# Mutating a minibinder against a bacterial cytoplasmic protein

The target is a bacterial cytoplasmic protein, or possibly one domain of it: MEKTVLFAFRGDPLCFVHVLLNALDLKRRGQEGLIVLEGESVKLVGPMSESGHFLNPLYKKAKEAGLIYGACKACATKLDALAPIEKEGIPLVGDMANHPSMGAFIEKGYKIITF

The starting binder is a 94-residue helical design: NKSREEIKREMKRVMEEAVRELKKGAKEFRKKYGPKRKKELVKKVRELAQELKKTFNDKFAEYLDIDEELLETLMEEHKKLDKEVEKIIKELKN

Modelled complex:
Amino acid sequence: MEKTVLFAFRGDPLCFVHVLLNALDLKRRGQEGLIVLEGESVKLVGPMSESGHFLNPLYKKAKEAGLIYGACKACATKLDALAPIEKEGIPLVGDMANHPSMGAFIEKGYKIITF
Amino acid sequence: NKSREEIKREMKRVMEEAVRELKKGAKEFRKKYGPKRKKELVKKVRELAQELKKTFNDKFAEYLDIDEELLETLMEEHKKLDKEVEKIIKELKN
Repeated sequence: MEKTVLFAFRGDPLCFVHVLLNALDLKRRGQEGLIVLEGESVKLVGPMSESGHFLNPLYKKAKEAGLIYGACKACATKLDALAPIEKEGIPLVGDMANHPSMGAFIEKGYKIITF
Repeated sequence: NKSREEIKREMKRVMEEAVRELKKGAKEFRKKYGPKRKKELVKKVRELAQELKKTFNDKFAEYLDIDEELLETLMEEHKKLDKEVEKIIKELKN
């Protein structure tokens, strides 16, 4: 089974829609497509969790499918996004100086795609 | 099954109805709360808009991860309601 992790850095919802679409598409194809929230994208969790946000249906599908691996611990702290991330049950990841390690995913055989 | 163009037309029709419902609800809130409770009026208008967007999202959710044109159309329709919300709120400040 092909394994891909999608690192999302930008806080633009119009960019993040592609992260959600690709993760769901990978799953539909019988592959693993995990999402790591990095940088400004950690700020999207609060808004996307609200039922009226235009990304909410895709976000819910990805979350319910277990595709949201985690969020950067350092970025979530710095950008004041901890509360929404914890409320949504998204793990905080900080195995590389409080940031998610791409190298750890590479060692496990993941392809890395950044957005 | 419905074609992409039929679904786009339905999205536009449903959003037009949502805009009409928002305008109607805003008039009723003005009657209920009067001009002295502007913060409550704004809050109720925003709450109604969120409910209308949720209903809209739920109706079309099944198409969004398989058809990018329908997702783009949904995003455009959301902007129509958002613009109307801002127009109503601006009028409430006057």

The site on the target combines a loop, Glu50 to Phe54, with helical surfaces. These offer hydrophobic side chains (Leu14, Val17, Leu21, Leu24, Pro57, Leu58) and polar ones (Arg28, Asn56, Lys60, Lys61). The binder meets the site with helix 2, helix 3 and the loop between them.

Nothing here was tested at the bench: structures and outcomes are all model predictions. Each round mutates the baseline, the best design so far, which is replaced only when a variant outranks it. Residues belong to the binder unless identified as the target's.

## Round 1: K54G/L71V/D82N

What comes of shortening two side chains and neutralizing a third? Predicted affinity rises, and this becomes the baseline. Lys54 lay against target Ser51, which glycine only grazes. Val71 keeps target Leu58 but gives up Val17 and Leu21, while Glu68 picks up that Leu21. Position 82 stays off the interface. These mostly reduced contacts do not explain the gain.

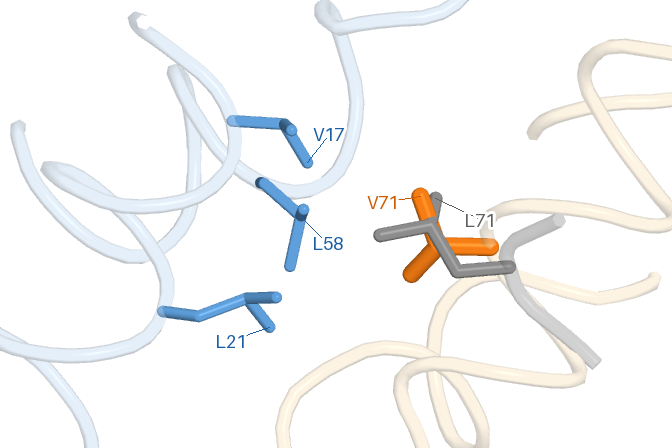
L71V beside target Val17, Leu21 and Leu58, with the old side chain gray, the new one orange and target residues blue. Throughout, dashed lines are the polar contacts of just the one model drawn; the description keeps to bonds found in a majority of the models.

## Round 2: E21I/L48K

Does exchanging charged and hydrophobic residues in helices 1 and 2 matter? The variant ranks about the same, so the baseline stays. Neither position engages the target before or after.

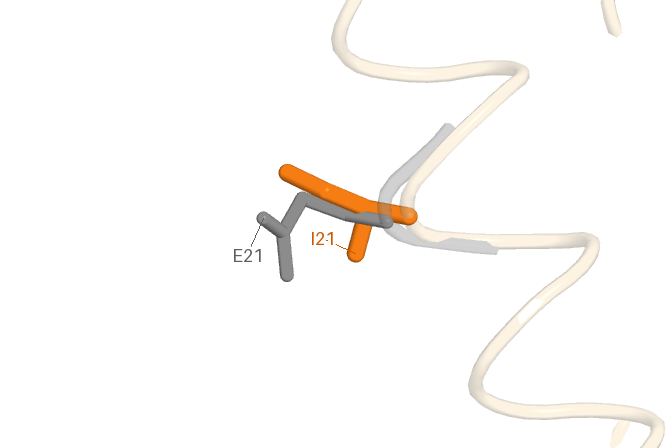
E21I, with no target residue close enough to draw.

## Round 3: K53Y/D58W

How does helix 2 take two aromatic residues? Predicted binding is far weaker. Lys53 rested on target Gly52 and Asp58 brushed target Lys60, but the model cannot place the variant reliably. The rings may be too bulky here.

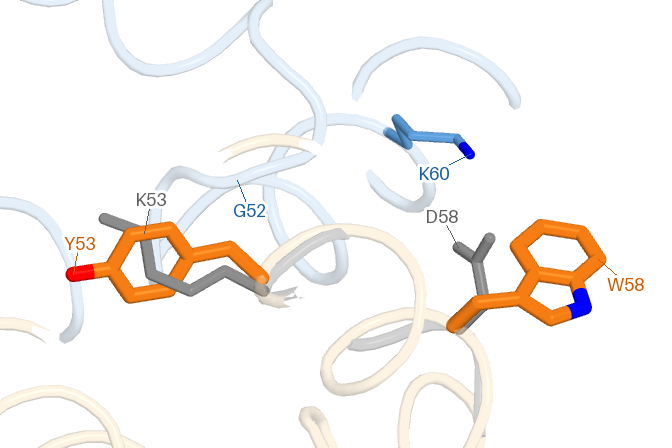
K53Y/D58W laid onto the baseline pose, near target Gly52 and Lys60.

## Round 4: N57Q/E62R/H78F

What if an amide is lengthened, a charge reversed and a histidine made nonpolar? The calculation strongly disfavors this, leaving the binding geometry uncertain. Asn57 hydrogen-bonded to the backbone of target Ser51 and His53 and leaned on target Pro57. Backbone partners have little freedom to adjust, so glutamine may overshoot them. However, Glu62 skimmed target Lys61 and His78 touched target Phe54, so blame could be shared.

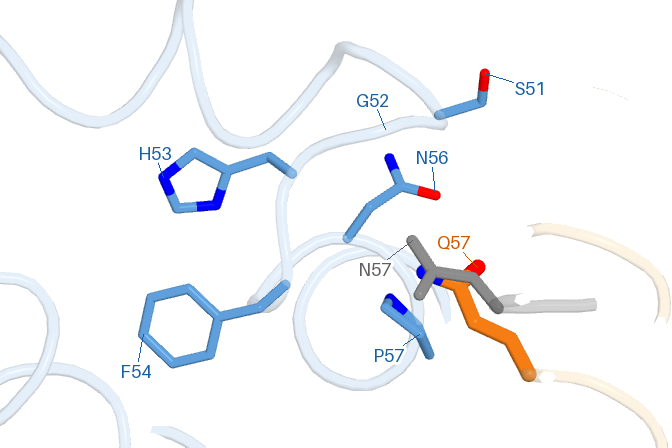
N57Q beside target Ser51, His53 and Pro57.

## Round 5: G54T/D65W

How do threonine in helix 2 and tryptophan in the loop fare? Predicted affinity is lower. Thr54 adds hydrogen bonds to target Ser51 and the Gly52 backbone. Trp65 lies against target Leu24 and Lys61, but the salt bridge and backbone hydrogen bond that Asp65 made with target Arg28 disappear. That loss plausibly outweighs the additions.

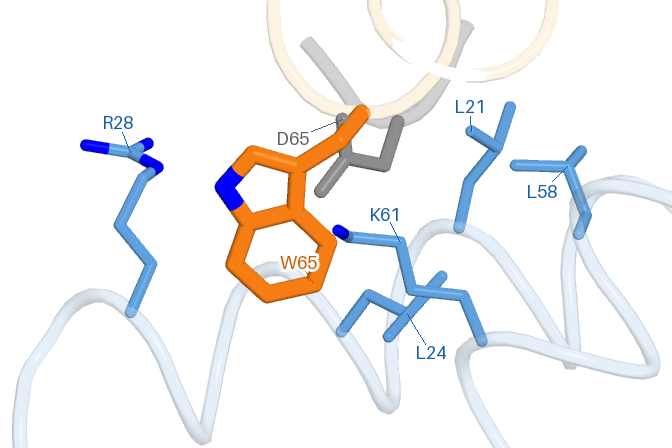
D65W among target Leu24, Arg28 and Lys61.

## Round 6: G54A/N57V

Can helix 2 carry two small hydrophobic residues? The variant ranks far worse and has no dependable docked structure. Alanine adds just a methyl near target Ser51 and Gly52. Valine cannot reproduce Asn57's side-chain hydrogen bonds to the target loop, making it the likelier cause.

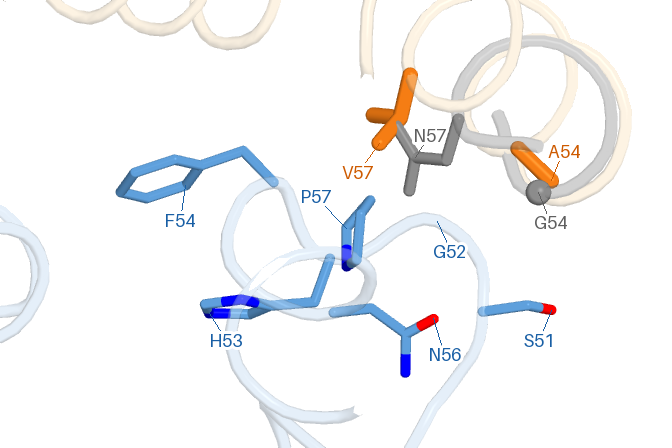
G54A/N57V near target Ser51, Gly52, His53 and Pro57.

## Round 7: G54W/A61S/I66L/E68K

What follows from mutations spanning helix 2, the loop and helix 3? Predicted affinity falls sharply, and the pose is unresolved. Gly54 and Ala61 made only glancing contacts, Ile66 lay on target Arg28, and Glu68 hydrogen-bonded to target His18 while touching Leu21. Tryptophan's bulk or the charge reversal could be responsible.

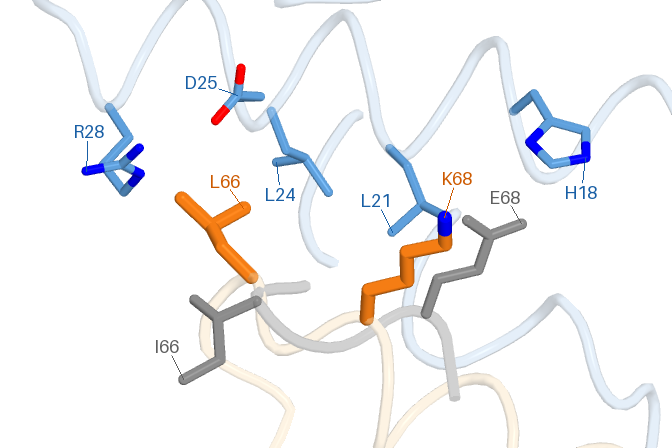
I66L/E68K near target His18, Leu21 and Arg28.

## Round 8: Q50N/M75I

What do a shorter amide and a branched hydrophobic residue bring? The calculation favors them, and both are carried forward. Asn50, like glutamine, only skims target Ser51 and Gly52. Ile75 retains methionine's partners, target Leu14 and Phe54. A less flexible side chain may suit that greasy patch, although the contacts show no clear cause.

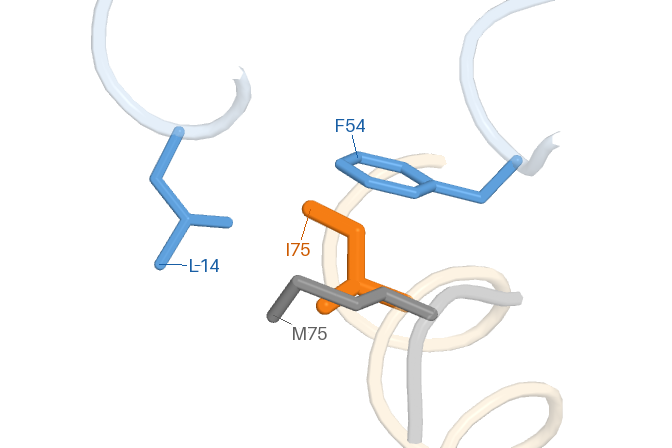
M75I beside target Leu14 and Phe54.

## Round 9: V71L/L74F

Is there room for larger side chains on helix 3? Predicted binding is stronger, giving a new baseline. The restored Leu71 reaches target Leu21, whereas valine touched Leu58. Phe74 meets target Phe54 as leucine did, now with an aromatic ring. Elsewhere, Asn50 gains a hydrogen bond to target Ser51, Leu64 reaches target Leu58, and Asp65 gains salt bridging to target Arg28. The whole interface may be seated more snugly.

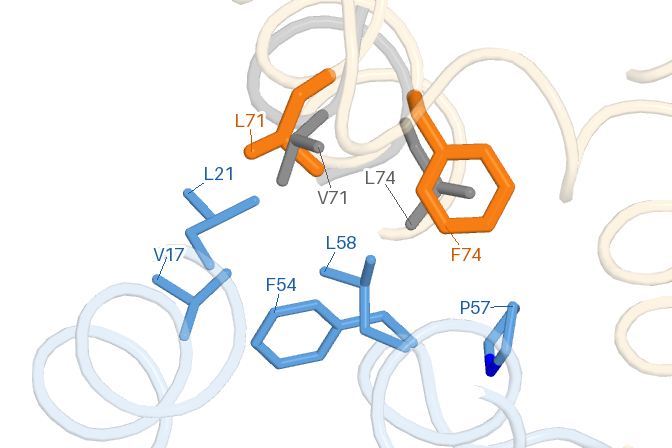
V71L/L74F near target Leu21, Phe54 and Leu58.

## Round 10: K12R/E16K

Does more positive charge on helix 1 register? Predicted affinity is essentially unchanged, and the baseline stands. Both positions remain clear of the target.

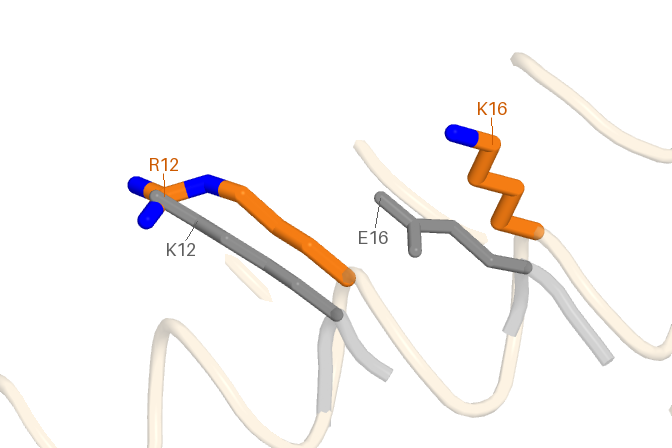
K12R/E16K, with no target residue in drawing range.

## Round 11: V14K/E68P/E72Q/V85L

What about one mutation in helix 1 and three in helix 3? The variant ranks better and becomes the baseline. None of these positions holds a consistent target contact before or after, and Asp65 loses one with target Leu58, so contacts do not account for the result. Proline might suit the beginning of helix 3, but that is conjecture.

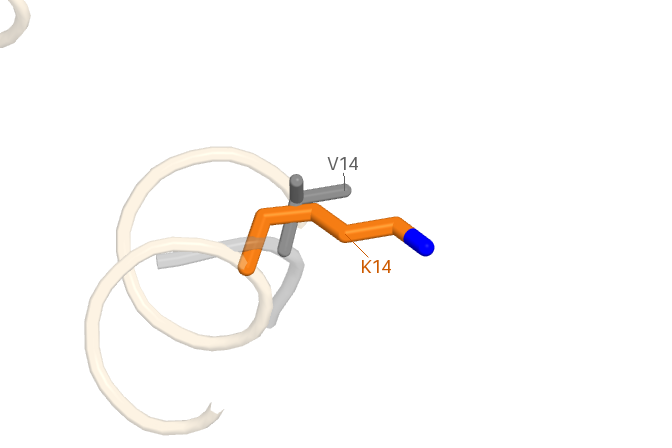
V14K, with no target residue near enough to show.

## Round 12: N50L/K53R/I66K

How does a leucine fare alongside two basic replacements? Predicted affinity is much lower. Asn50 hydrogen-bonded to target Ser51 and the Gly52 backbone; leucine merely grazes that glycine. Arg53 preserves lysine's contact with it, while Lys66 loses isoleucine's light touch on target Arg28. The missing hydrogen bonds are a likely cause, perhaps compounded by positive charge near that arginine.

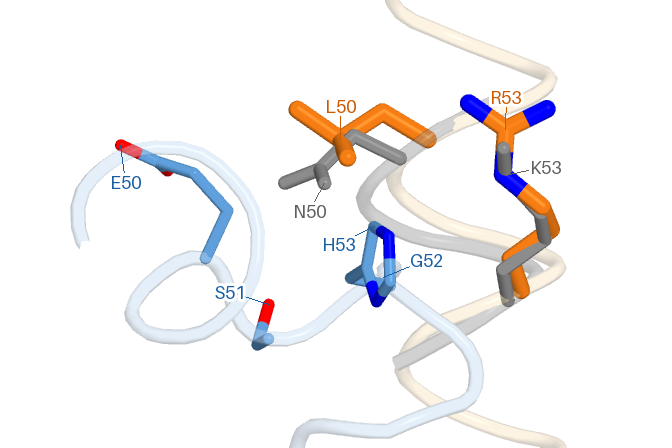
N50L/K53R beside target Ser51 and Gly52.

## Round 13: N57H/D58I/L71V

Can histidine stand in for asparagine, together with two branched residues? Predicted binding is much weaker, with no trustworthy placement. Histidine can hydrogen-bond, but its ring may not fit where Asn57 met the target's loop backbone. The variant also replaces Asp58 near target Lys60 and shortens Leu71, which reached target Leu21.

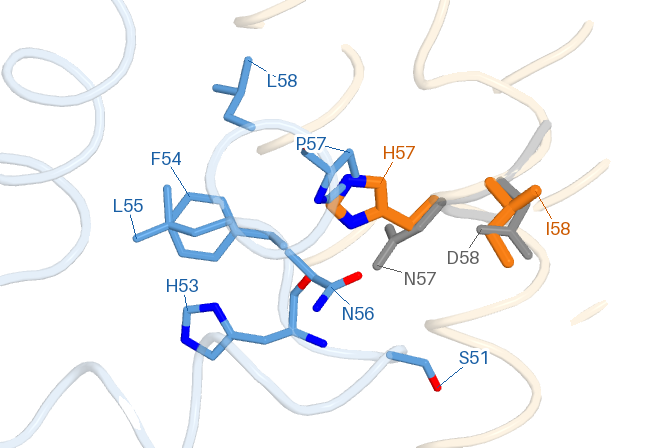
N57H/D58I laid onto the baseline pose, near target Ser51, His53 and Pro57.

## Round 14: N50L/D65K/I66E

What happens when the loop's charges are rearranged and position 50 becomes leucine? The variant ranks far worse, and the model cannot settle on a complex. Asp65 formed salt bridges with target Arg28 and Lys61, both of which should repel lysine. Glu66, replacing a marginal contact, brings no evident rescue. Asn50's hydrogen-bonding amide is also gone.

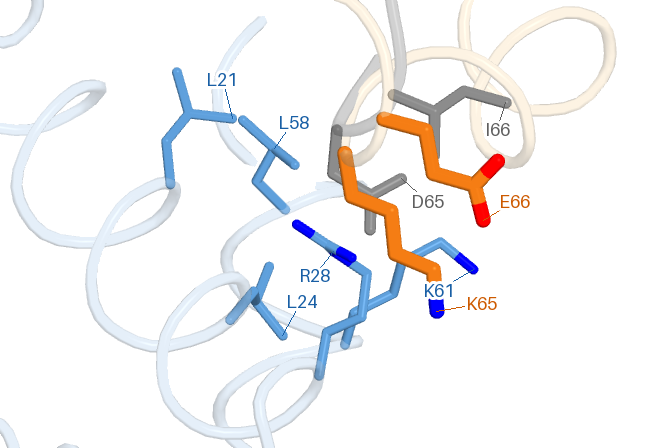
D65K/I66E near target Arg28 and Lys61.

## Round 15: G54K/N57F/D65M/I75V

How do three larger residues and one smaller one fare? Predicted affinity drops steeply, and the docking is uncertain. Phe57 lacks the amide that held the target loop, and Met65 lacks the charge for salt bridges. Valine offers less bulk toward target Leu14 and Phe54. Lys54 was accommodated in the starting design, making it a weaker suspect.

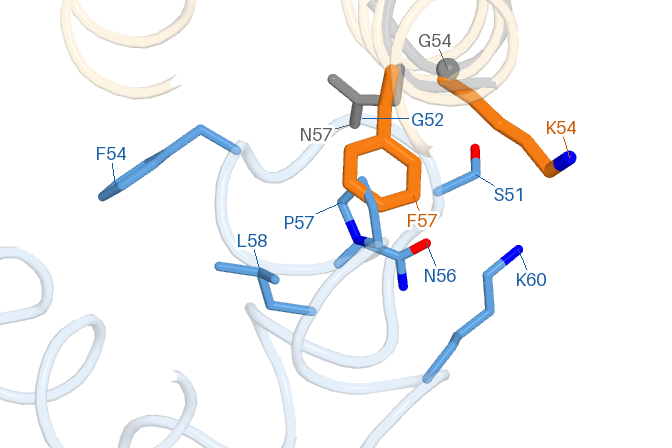
G54K/N57F laid onto the baseline pose, near target Ser51, Gly52 and Pro57.

## Round 16: E62S/L71M/F74I

What if helix 3 takes different hydrophobic shapes and helix 2 loses an acid? The calculation disfavors the combination. Met71 trades target Leu21 for Val17, Phe54 and Leu58, while Ile74 scarcely reaches that Phe54. Ser62 brushes target Lys61 as glutamate did. Asn50 loses its bond to target Ser51, and Ala61 and Leu64 lose target Pro57, suggesting that changes on helix 3 can loosen helix 2.

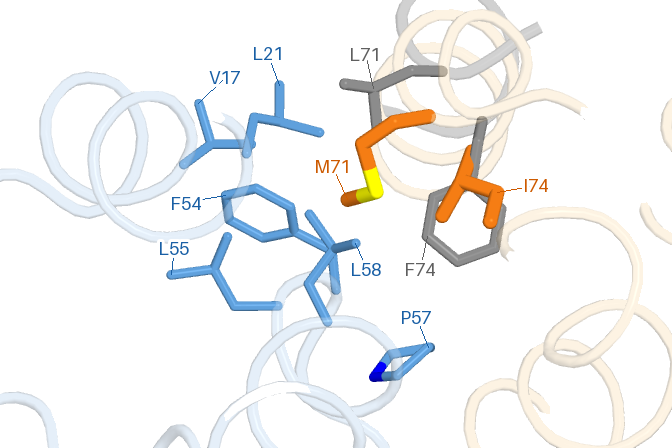
L71M/F74I near target Val17, Leu21, Phe54 and Leu58.

## Round 17: D58K/D65H

What is the effect of replacing two aspartates? Predicted binding is far weaker. His65 still touches target Lys61 but loses the salt bridges, the backbone hydrogen bond to target Arg28 and the contact with target Leu24. Lys58 no longer brushes target Lys60. Both mutations plausibly spoil the charge match with this basic surface.

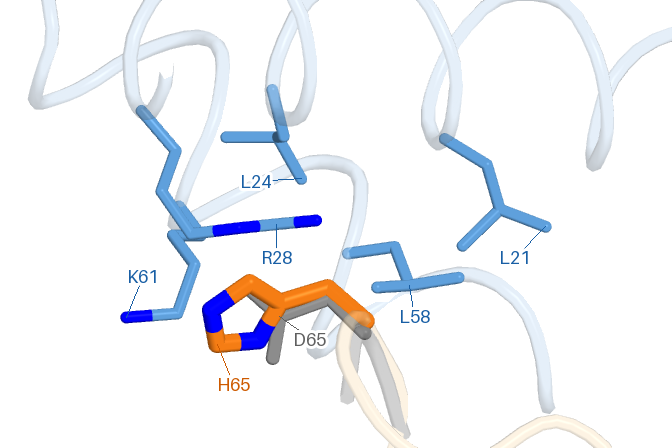
D65H among target Leu24, Arg28 and Lys61.

## Round 18: K53E/I66F/F74Y/H78F

How does a charge reversal combine with three aromatic substitutions? The variant is heavily disfavored by the calculation and cannot be positioned with confidence. Phe74 and His78 both lay against target Phe54, so an added hydroxyl and a reshaped ring may disturb that fit. Lys53 on target Gly52 and Ile66 near target Arg28 change too, leaving the cause open.

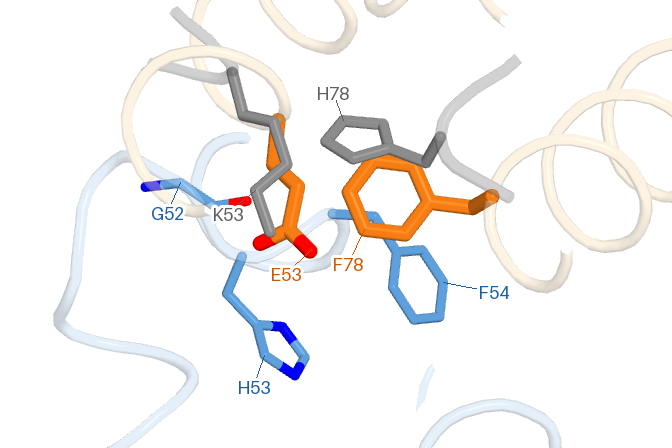
K53E/H78F near target Gly52, His53 and Phe54.

## Round 19: E62D/L64P/F74L/H78S

What do a proline and three smaller residues do? Predicted affinity is far lower, with no reliable pose. Leu64 covered target Pro57 and Leu58, and proline may distort the end of helix 2. Leu74 and Ser78 offer less surface to target Phe54, while Asp62 shortens a residue that hardly reached target Lys61.

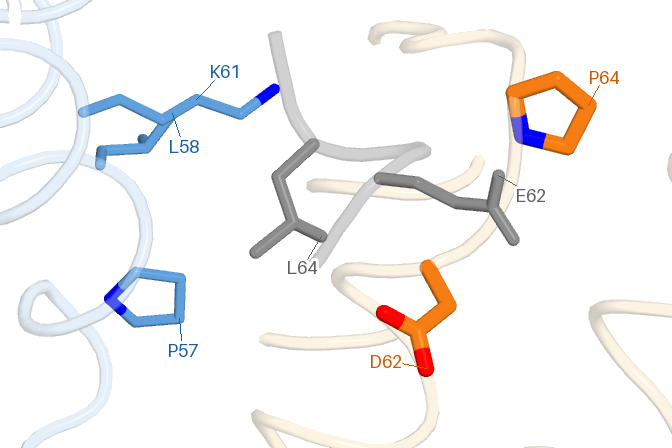
E62D/L64P laid onto the baseline pose, near target Pro57, Leu58 and Lys61.

## The resulting design

The best design comes from round 11. It ranks far better than the start and has a confidently predicted interface. It carries V14K/Q50N/K54G/E68P/E72Q/L74F/M75I/D82N/V85L, with Leu71 restored.

Its sequence is: NKSREEIKREMKRKMEEAVRELKKGAKEFRKKYGPKRKKELVKKVRELANELKGTFNDKFAEYLDIDPELLQTFIEEHKKLNKELEKIIKELKN

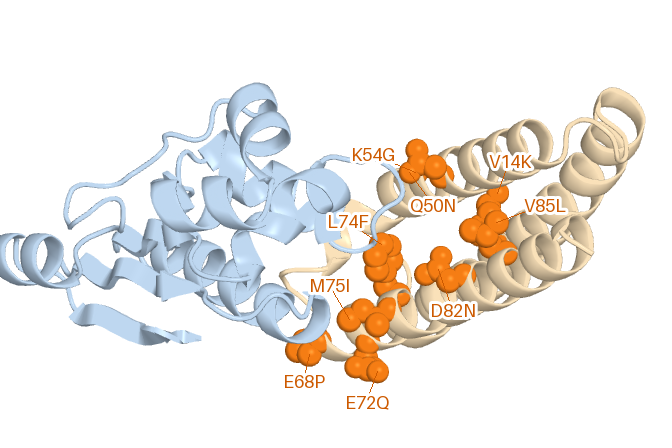
The final complex, with the target pale blue, the binder pale orange and side chains that differ from the start as orange spheres.

## What this target wants from a binder

The predictions favor short polar side chains against the target's loop: Asn50 bonding to target Ser51 and Gly52, and Asn57 to the backbone of target Ser51 and His53. They also favor an acid at position 65, where aspartate pairs with target Arg28 and Lys61. Every variant replacing Asn50, Asn57 or Asp65 ranks worse, though each includes other mutations, so individual contributions remain inferred.

Nonpolar contacts complete the predicted interface. Phe74, Ile75 and His78 gather around target Phe54, with Ile75 also reaching target Leu14. Leu71 meets target Leu21, Ala61 and Leu64 cover target Pro57, and Lys53 rests on target Gly52. Position 71 appears more forgiving, since valine and leucine each occur in an improved design.

The predictions argue against removing the asparagine amides, neutralizing or reversing the charge at 65, and shrinking the residues around target Phe54. With less certainty, they also discourage proline at 64 and bulky rings at 53, 54 or 58. Extra contacts elsewhere do not appear to make up for losing the polar anchors.